# Designing a minibinder against a nuclease-related domain-containing protein from Methanobacterium

Target sequence: MYNDVNLPGKRGNIDHVVIGPTGIYVIETKNYSGSYRIKGNEWLYHKHGKYKKLKNNPGTQVRRNTVHLINFLNEKGISTKNTWITSLVAFICPDFKVLQTPQTYKVLLPQTVTDYILKGKKEANMNLLGRAALELEPNCVELTFVK

Starting binder sequence: QRLSPEELAAEVLRRALRLLARAEETGDEEPIREARRILREFARRAPDTPERQEAAFEVIAFFIRERRRRRRRQ

Here is the predicted structure of the unmutated complex.
Amino acid sequence: MYNDVNLPGKRGNIDHVVIGPTGIYVIETKNYSGSYRIKGNEWLYHKHGKYKKLKNNPGTQVRRNTVHLINFLNEKGISTKNTWITSLVAFICPDFKVLQTPQTYKVLLPQTVTDYILKGKKEANMNLLGRAALELEPNCVELTFVK
Amino acid sequence: QRLSPEELAAEVLRRALRLLARAEETGDEEPIREARRILREFARRAPDTPERQEAAFEVIAFFIRERRRRRRRQ
Repeated sequence: MYNDVNLPGKRGNIDHVVIGPTGIYVIETKNYSGSYRIKGNEWLYHKHGKYKKLKNNPGTQVRRNTVHLINFLNEKGISTKNTWITSLVAFICPDFKVLQTPQTYKVLLPQTVTDYILKGKKEANMNLLGRAALELEPNCVELTFVK
Repeated sequence: QRLSPEELAAEVLRRALRLLARAEETGDEEPIREARRILREFARRAPDTPERQEAAFEVIAFFIRERRRRRRRQ
């Protein structure tokens, strides 16, 4: 797992990227206080007795980071067409509920992320995963664990 | 003379690790860049079977892990 990934020419960090036998996972971790409801790609937060739409929610952030990763890999000559790339939000919040599952990412409790990754389908083309790992390694602050 | 896929993978890894050791000894990053070039070329020419592709992935993963382990000891 690569932590605090800083891609050239991109704004902001990617919290975590995991590359393993089941593909590539882009992970945004958020710890919010208060009450949240997730409705498809919209996040709603409770304020003064009503729910308001959260601008620039964690789902939008993780999808933007996933696109940046895809662009970075393509710039390095690594095609992502046949590579499973999954966007995850690891969410810590005292009161939240997913009312409708997001279309383009998954919201998980942090303690379930590893199991979710390990249960994924094994990629047919491990070669591209190795090449992706090689290009990401110099852009990370901290290394993930073993294979 | 043709090396088996395992023999080729071992040779590639040995070359990459030798360069990693050289970078650690000298403090120079150029040997690490060269090791990456060697590993990129090896991955680009990866064998045509799933087992051999997995072996190439494991060679790269081992190199990355070893490089990071040595950096932490500094």

Every structure and every binding effect described here is inferred by computation; none has been observed in an experiment.

## 1. Ala43Ser

The first variant carries one substitution, Ala43Ser, on the binder's second helix. In the starting design, the backbone of Ala43 hydrogen-bonds to the target's Asn127, and its small side chain packs against the target's Arg131. Serine is nearly the same size but adds a hydroxyl.

The variant is inferior by the score, so the starting design remains the incumbent. The model gives no reliable placement for Ser43, so the contacts do not explain the result. One possibility is that a polar group suits this packed spot less well than a plain methyl.

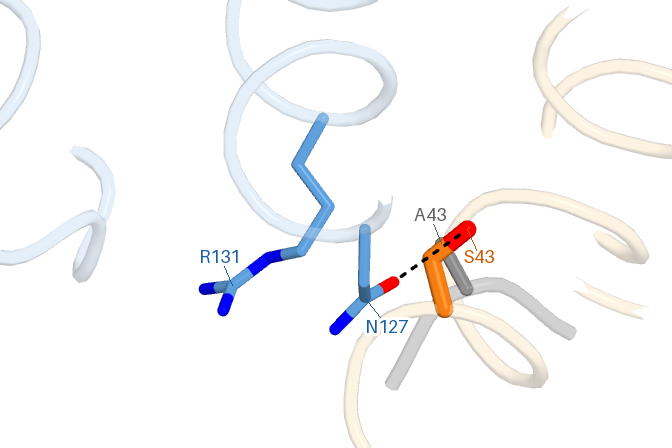
Close-up of Ala43Ser near target residues Asn127 and Arg131, with the old side chain in gray, the new one in orange and the target in blue. These views use one predicted model apiece and draw its polar contacts as dashes; the text goes by what most predictions agree on, which may be fewer bonds.

## 2. Ala46Tyr

Ala46 lies in the loop after helix 2, where it only grazes the target's Asn127. Ala46Tyr puts a large aromatic ring in place of a methyl group.

This variant is predicted to bind more weakly, and the incumbent stands. Tyr46 has no dependable modelled position. Its bulk may be hard to accommodate so close to the target, though no contact confirms this.

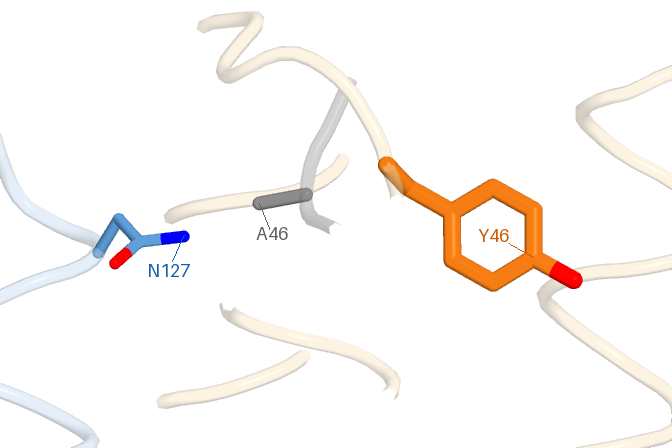
Close-up of Ala46Tyr, laid onto the earlier design's pose, with target residue Asn127.

## 3. Gln53Glu/Ile64His

Both substitutions fall on helix 3. Gln53 packs on the target's Asn127, while Ile64 lies against Ala133, Leu134 and Glu137 of the target. The variant gives position 53 a negative charge and replaces the greasy Ile64 with a polar ring.

Predicted binding is reduced, and neither change is kept. Neither new side chain is placed with confidence. Losing a hydrophobic side chain beside Ala133 and Leu134 is a plausible cause, but the pair cannot be separated.

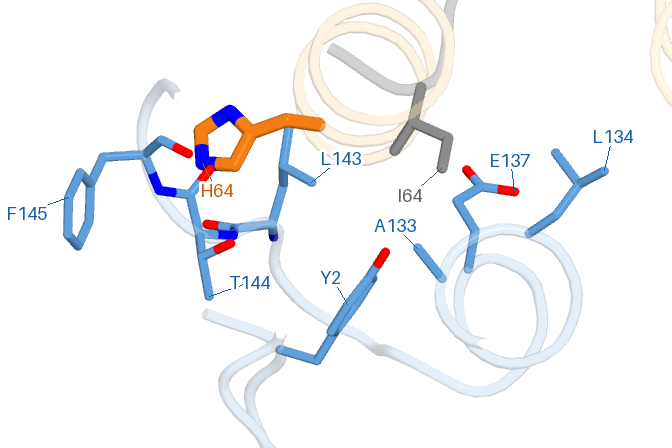
Close-up of Ile64His, laid onto the earlier design's pose, with target residues including Ala133, Leu134, Glu137 and Leu143.

## 4. Leu39Tyr/Arg44Val

These substitutions are on helix 2. Leu39 packs on the target's Leu134, and Arg44 makes only marginal contact with the target's Arg131. Tyrosine is larger than leucine and carries a hydroxyl; valine removes a positive charge.

The variant is expected to be a weaker binder, so the incumbent is unchanged. The new contacts cannot be read reliably. Tyrosine may fit less well than leucine against Leu134, but the share owed to Arg44Val is unknown.

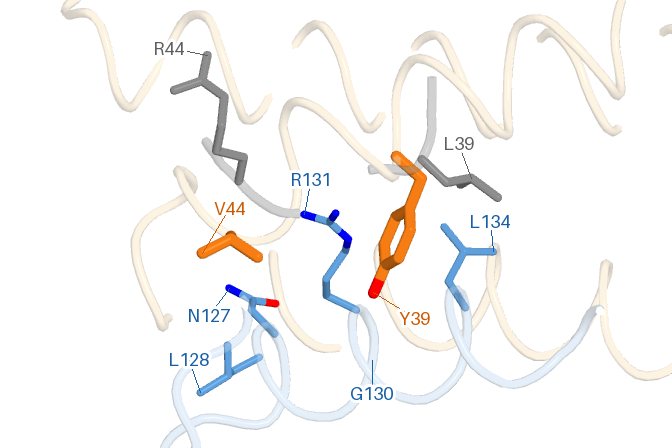
Close-up of Leu39Tyr and Arg44Val with target residues including Asn127, Arg131 and Leu134.

## 5. Gln53Glu/Arg67Glu

Gln53Glu returns, now with Arg67Glu further along helix 3. Gln53 packs on the target's Asn127; Arg67 both packs on the target's Glu137 and forms a salt bridge with it. The second substitution reverses that charge.

The predicted effect is negative, and both original residues stay. The model is unsure where either glutamate sits. A likely contributor is repulsion between Glu67 and the target's Glu137, which would replace an attraction.

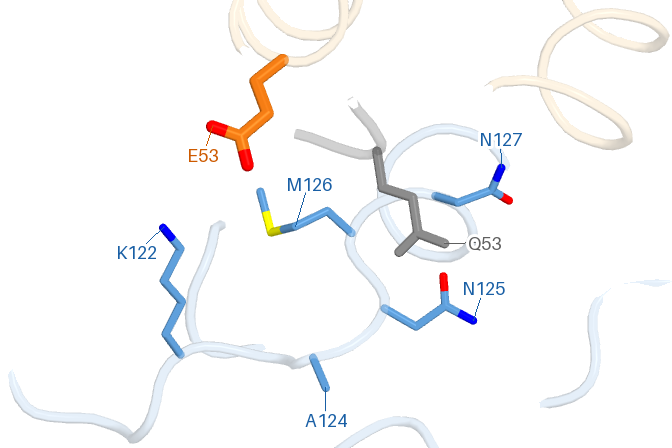
Close-up of Gln53Glu, laid onto the earlier design's pose, with target residues including Lys122, Met126 and Asn127.

## 6. Arg2Glu/Ile60Val

Arg2, in the loop at the binder's start, has no lasting contact with the target. Ile60, on helix 3, packs on the target's Gly130 and Leu134. The variant reverses the charge at position 2 and trims position 60 by one carbon.

By the score this variant is inferior to the incumbent, which is retained. No trustworthy contacts emerge for Glu2 or Val60. The smaller valine may fill the space beside Leu134 less fully, although Arg2Glu could also matter.

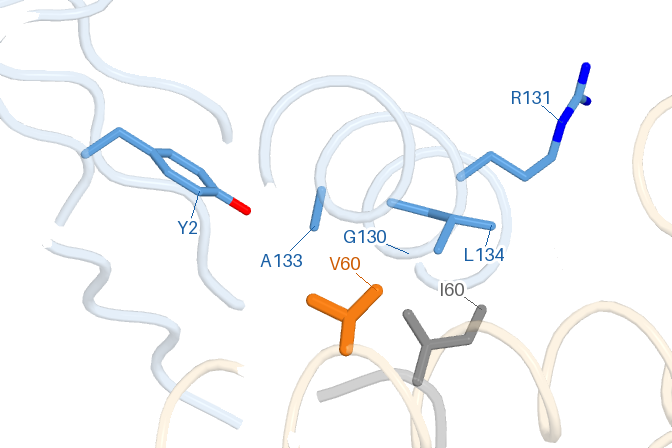
Close-up of Ile60Val with target residues including Gly130, Ala133 and Leu134.

## 7. Glu58Arg/Ile60Val

Ile60Val is tried again, this time with Glu58Arg, also on helix 3. Glu58 just reaches the target's Lys147, while Ile60 packs on Gly130 and Leu134 of the target.

The variant is predicted to bind more weakly, and neither substitution is carried forward. Its interface is not confidently modelled. Arginine would set a positive charge near the positive Lys147, which may add to any cost of the smaller valine.

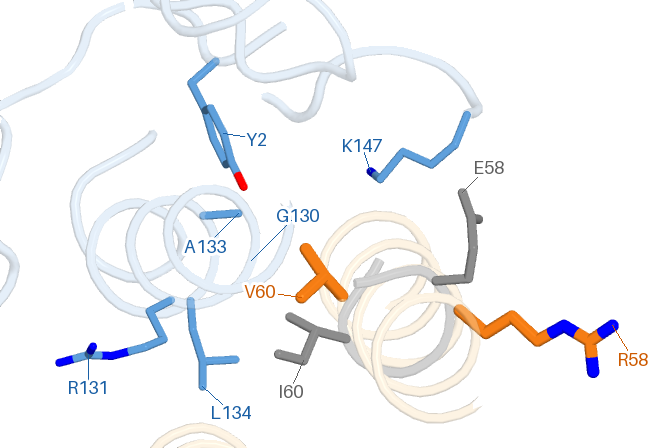
Close-up of Ile60Val and Glu58Arg, laid onto the earlier design's pose, with target residues including Gly130, Leu134 and Lys147.

## 8. Gln53Leu/Arg68His

Gln53 packs on the target's Asn127. Arg68, near the end of helix 3, does much more: its side chain hydrogen-bonds to the backbone of the target's Glu137, Cys140 and Val141, forms a salt bridge with Glu137, and packs on Glu137 and Leu143. The variant installs leucine and histidine.

Predicted binding is reduced, leaving the incumbent in place. The new side chains have no settled pose. Histidine is shorter than arginine and often uncharged, so it probably cannot replace all those polar contacts; the effect of Gln53Leu remains unresolved.

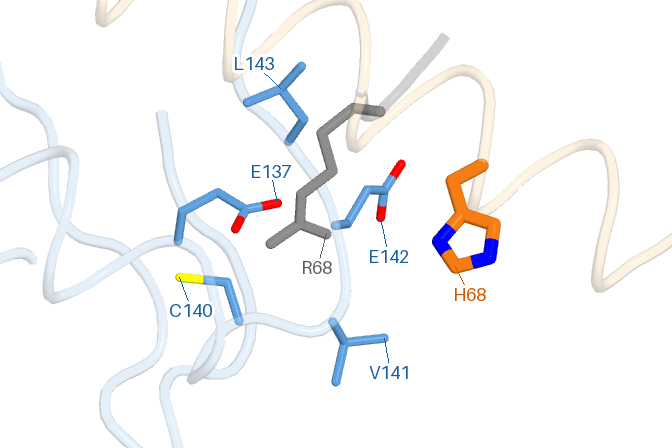
Close-up of Arg68His, laid onto the earlier design's pose, with target residues including Glu137, Cys140, Val141 and Leu143.

## 9. Glu58Asp

This single substitution revisits position 58, where Glu58 makes only slight contact with the target's Lys147. Aspartate keeps the negative charge on a shorter side chain.

The variant is far superior by the score and becomes the new incumbent, carrying Asp58 forward. Asp58 now forms a salt bridge with Lys147, a pairing of opposite charges that may account for part of the gain. Elsewhere, binder Ile64 gains packing on the target's Leu143 but loses Leu134, and binder Glu54 loses its salt bridge with the target's Lys122.

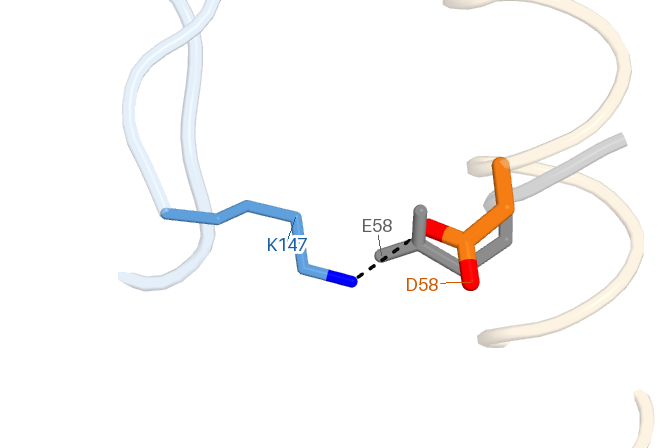
Close-up of Glu58Asp with target residue Lys147.

## 10. Gln53Gly/Arg67Leu

From the Asp58 design, two helix 3 positions change together. Gln53 packs on the target's Asn127, and Arg67 has a salt bridge with the target's Glu137. Glycine removes the first side chain; leucine removes the charge of the second.

The variant is expected to be a stronger binder, and both substitutions enter the incumbent. Yet Gly53 only brushes the target's Met126 and Asn127, and Leu67 scarcely meets Glu137. The contacts thus do not explain the improvement, nor show which substitution brings it.

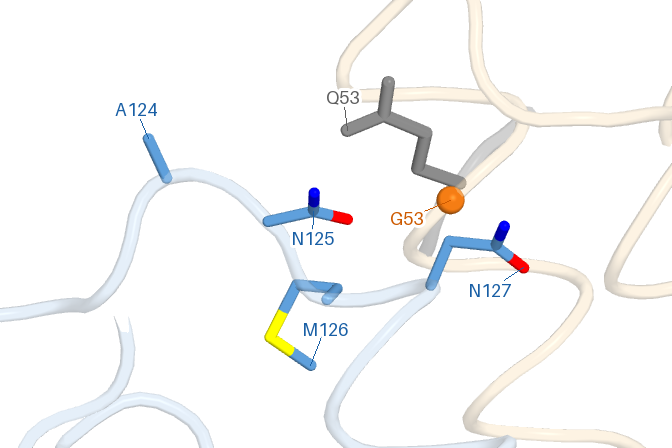
Close-up of Gln53Gly with target residues including Met126 and Asn127.

## 11. Ile64Val

Ile64 now packs on the target's Ala133, Glu137, Leu143 and Phe145. Ile64Val, made alone, keeps the side chain hydrophobic but shortens it.

Predicted binding is reduced, and Ile64 stays. Val64 still packs on Glu137 and Phe145 but no longer on Ala133 or Leu143. The smaller side chain probably covers less of this hydrophobic patch.

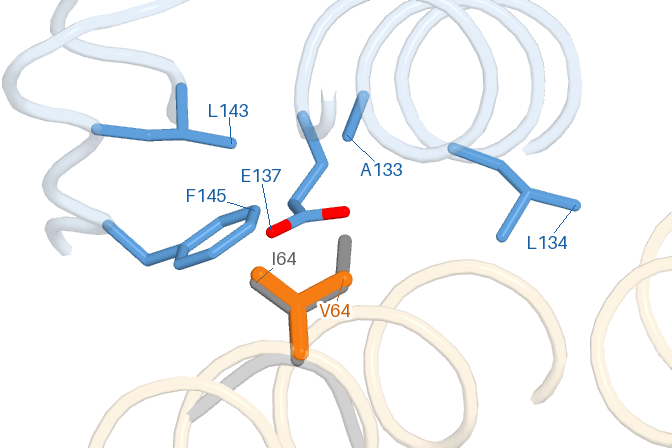
Close-up of Ile64Val with target residues Ala133, Leu134, Glu137, Leu143 and Phe145.

## 12. Leu39His/Phe57His

Leu39 packs on the target's Leu134. Phe57, on helix 3, lies against Ile19, Met126, Leu129, Gly130 and Phe145 of the target. Both become histidine.

The variant is far inferior by the score, so the incumbent keeps both hydrophobic residues. Neither histidine is placed reliably. Polar rings are likely a poor match for such greasy surroundings, though the two losses cannot be apportioned.

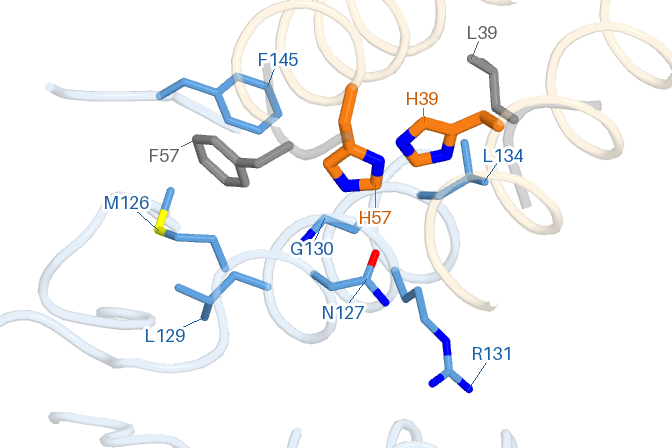
Close-up of Phe57His and Leu39His, laid onto the earlier design's pose, with target residues including Met126, Leu129, Leu134 and Phe145.

## 13. Ile60Ser/Arg65Tyr

Ile60 packs on the target's Gly130 and Leu134, and Arg65 packs on the target's Phe145. The variant places a small polar serine at 60 and an aromatic tyrosine at 65.

The predicted effect is strongly negative, and neither substitution is adopted. Both new residues still touch the same target residues, but binder Phe57 and Ala61 lose Phe145, and Ile64 loses Leu143. A few other contacts appear without making up the deficit. Serine's weaker hydrophobic packing may contribute, but Arg65Tyr is not isolated.

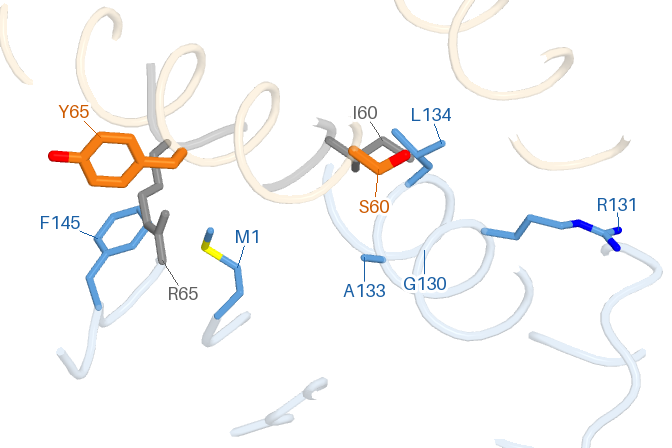
Close-up of Ile60Ser and Arg65Tyr with target residues including Gly130, Leu134 and Phe145.

## 14. Ala46Ser/Ala56Phe

Ala46 has no stable target contact in the incumbent, and Ala56, on helix 3, only skims the target's Asn127. The variant makes a small polar change at 46 and adds a large aromatic ring at 56.

The variant is superior by the score; Ser46 and Phe56 join the incumbent. Phe56 packs on the target's Asn127, Gly130 and Arg131, whereas Ser46 just touches Asn127. The added aromatic surface is the likelier source of the gain, but the two were not tested apart.

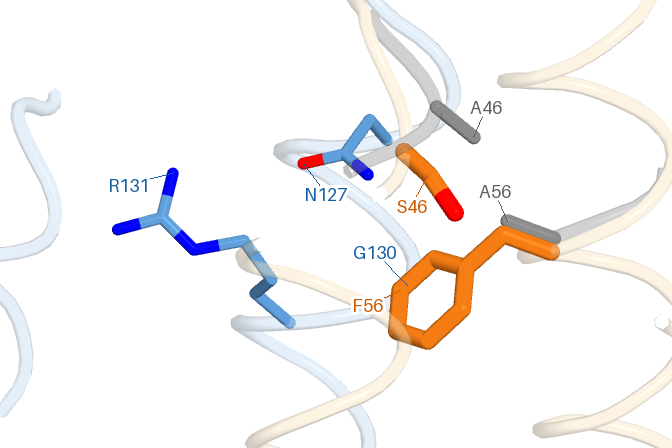
Close-up of Ala56Phe and Ala46Ser with target residues Asn127, Gly130 and Arg131.

## 15. Phe56Val/Phe57Glu

Neighboring phenylalanines change here. Phe56 packs on the target's Asn127, Gly130 and Arg131; Phe57 packs on Ile19, Met126, Leu129, Gly130 and Phe145. Valine is smaller, and glutamate brings a charge.

The variant is predicted to bind much more weakly, and both phenylalanines remain. No confident contacts replace theirs. A charged side chain among mostly hydrophobic target residues is a probable liability, with the loss of the ring at 56 perhaps adding to it.

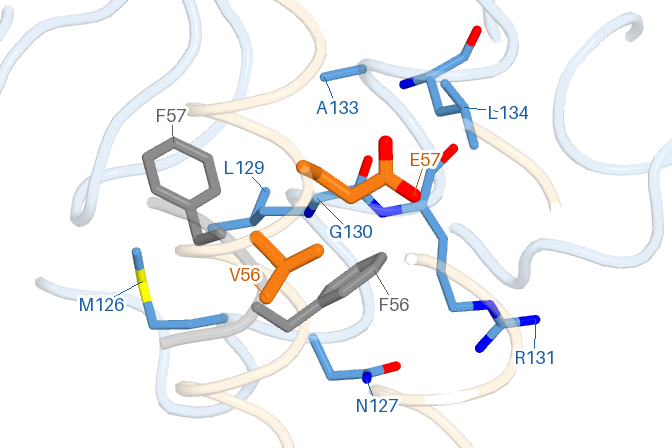
Close-up of Phe57Glu and Phe56Val, laid onto the earlier design's pose, with target residues including Met126, Leu129, Gly130 and Arg131.

## 16. Arg36Phe/Leu67Thr

Arg36, on helix 2, uses its side chain to hydrogen-bond to the backbone of the target's Leu134, forms a salt bridge with Glu137, and packs on Pro138. Leu67 barely meets Glu137. The variant swaps in phenylalanine and threonine.

Predicted binding is greatly reduced, and the incumbent is kept. Phe36 packs on Leu134 and Glu137 but cannot form the salt bridge, Thr67 has no steady contact, and binder Arg68 loses its packing on Glu137. The missing charge at 36 is a reasonable suspect, not an isolated cause.

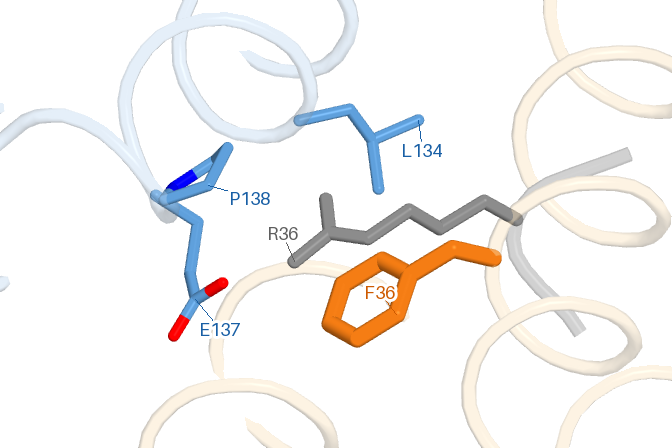
Close-up of Arg36Phe with target residues Leu134, Glu137 and Pro138.

## The final design

The best design overall is the variant from trial 14, combining Ala46Ser, Gln53Gly, Ala56Phe, Glu58Asp and Arg67Leu. It is far superior to the starting design by the score, and its modelled interface is confident.

Final binder sequence: QRLSPEELAAEVLRRALRLLARAEETGDEEPIREARRILREFARRSPDTPERGEAFFDVIAFFIRELRRRRRRQ

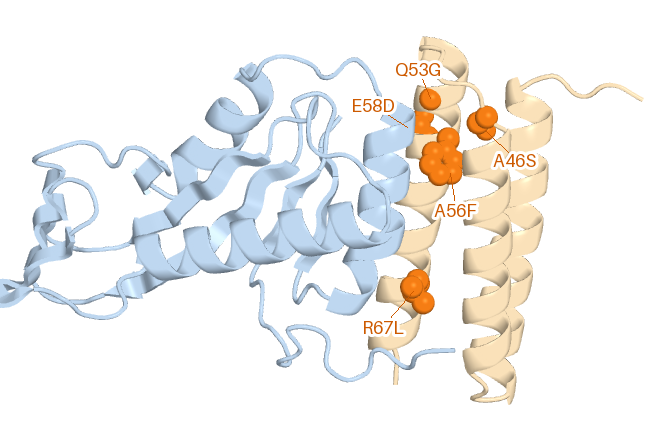
The whole final complex, with the target in pale blue, the binder in pale orange and the side chains that differ from the start as orange spheres.

## What this target wants from a binder

The predictions favor a hydrophobic core flanked by matched charges. Leu39, Phe57, Ile60 and Ile64 supply the core, facing target residues such as Met126, Leu129, Leu134 and Phe145. Polar or charged replacements there appear only in inferior variants, always paired with another change. Even shortening Ile64 to valine, tested alone, is unfavorable. Phe56 extends the packing over Asn127, Gly130 and Arg131, though its benefit is not separated from that of Ser46.

Around the core, charge matters. Asp58 opposite Lys147 has the clearest support, because it was tested alone. Arg36 and Arg68 answer Glu137 and reach the target's backbone; their replacements fare worse, but only in pairs. Arg40 pairs with Glu135 and was never varied.

The predictions also favor keeping Ala43 and avoiding tyrosine at 46. Gly53 and Leu67 are favored together despite weak contacts, so they are best treated as an unexplained pair rather than a general rule.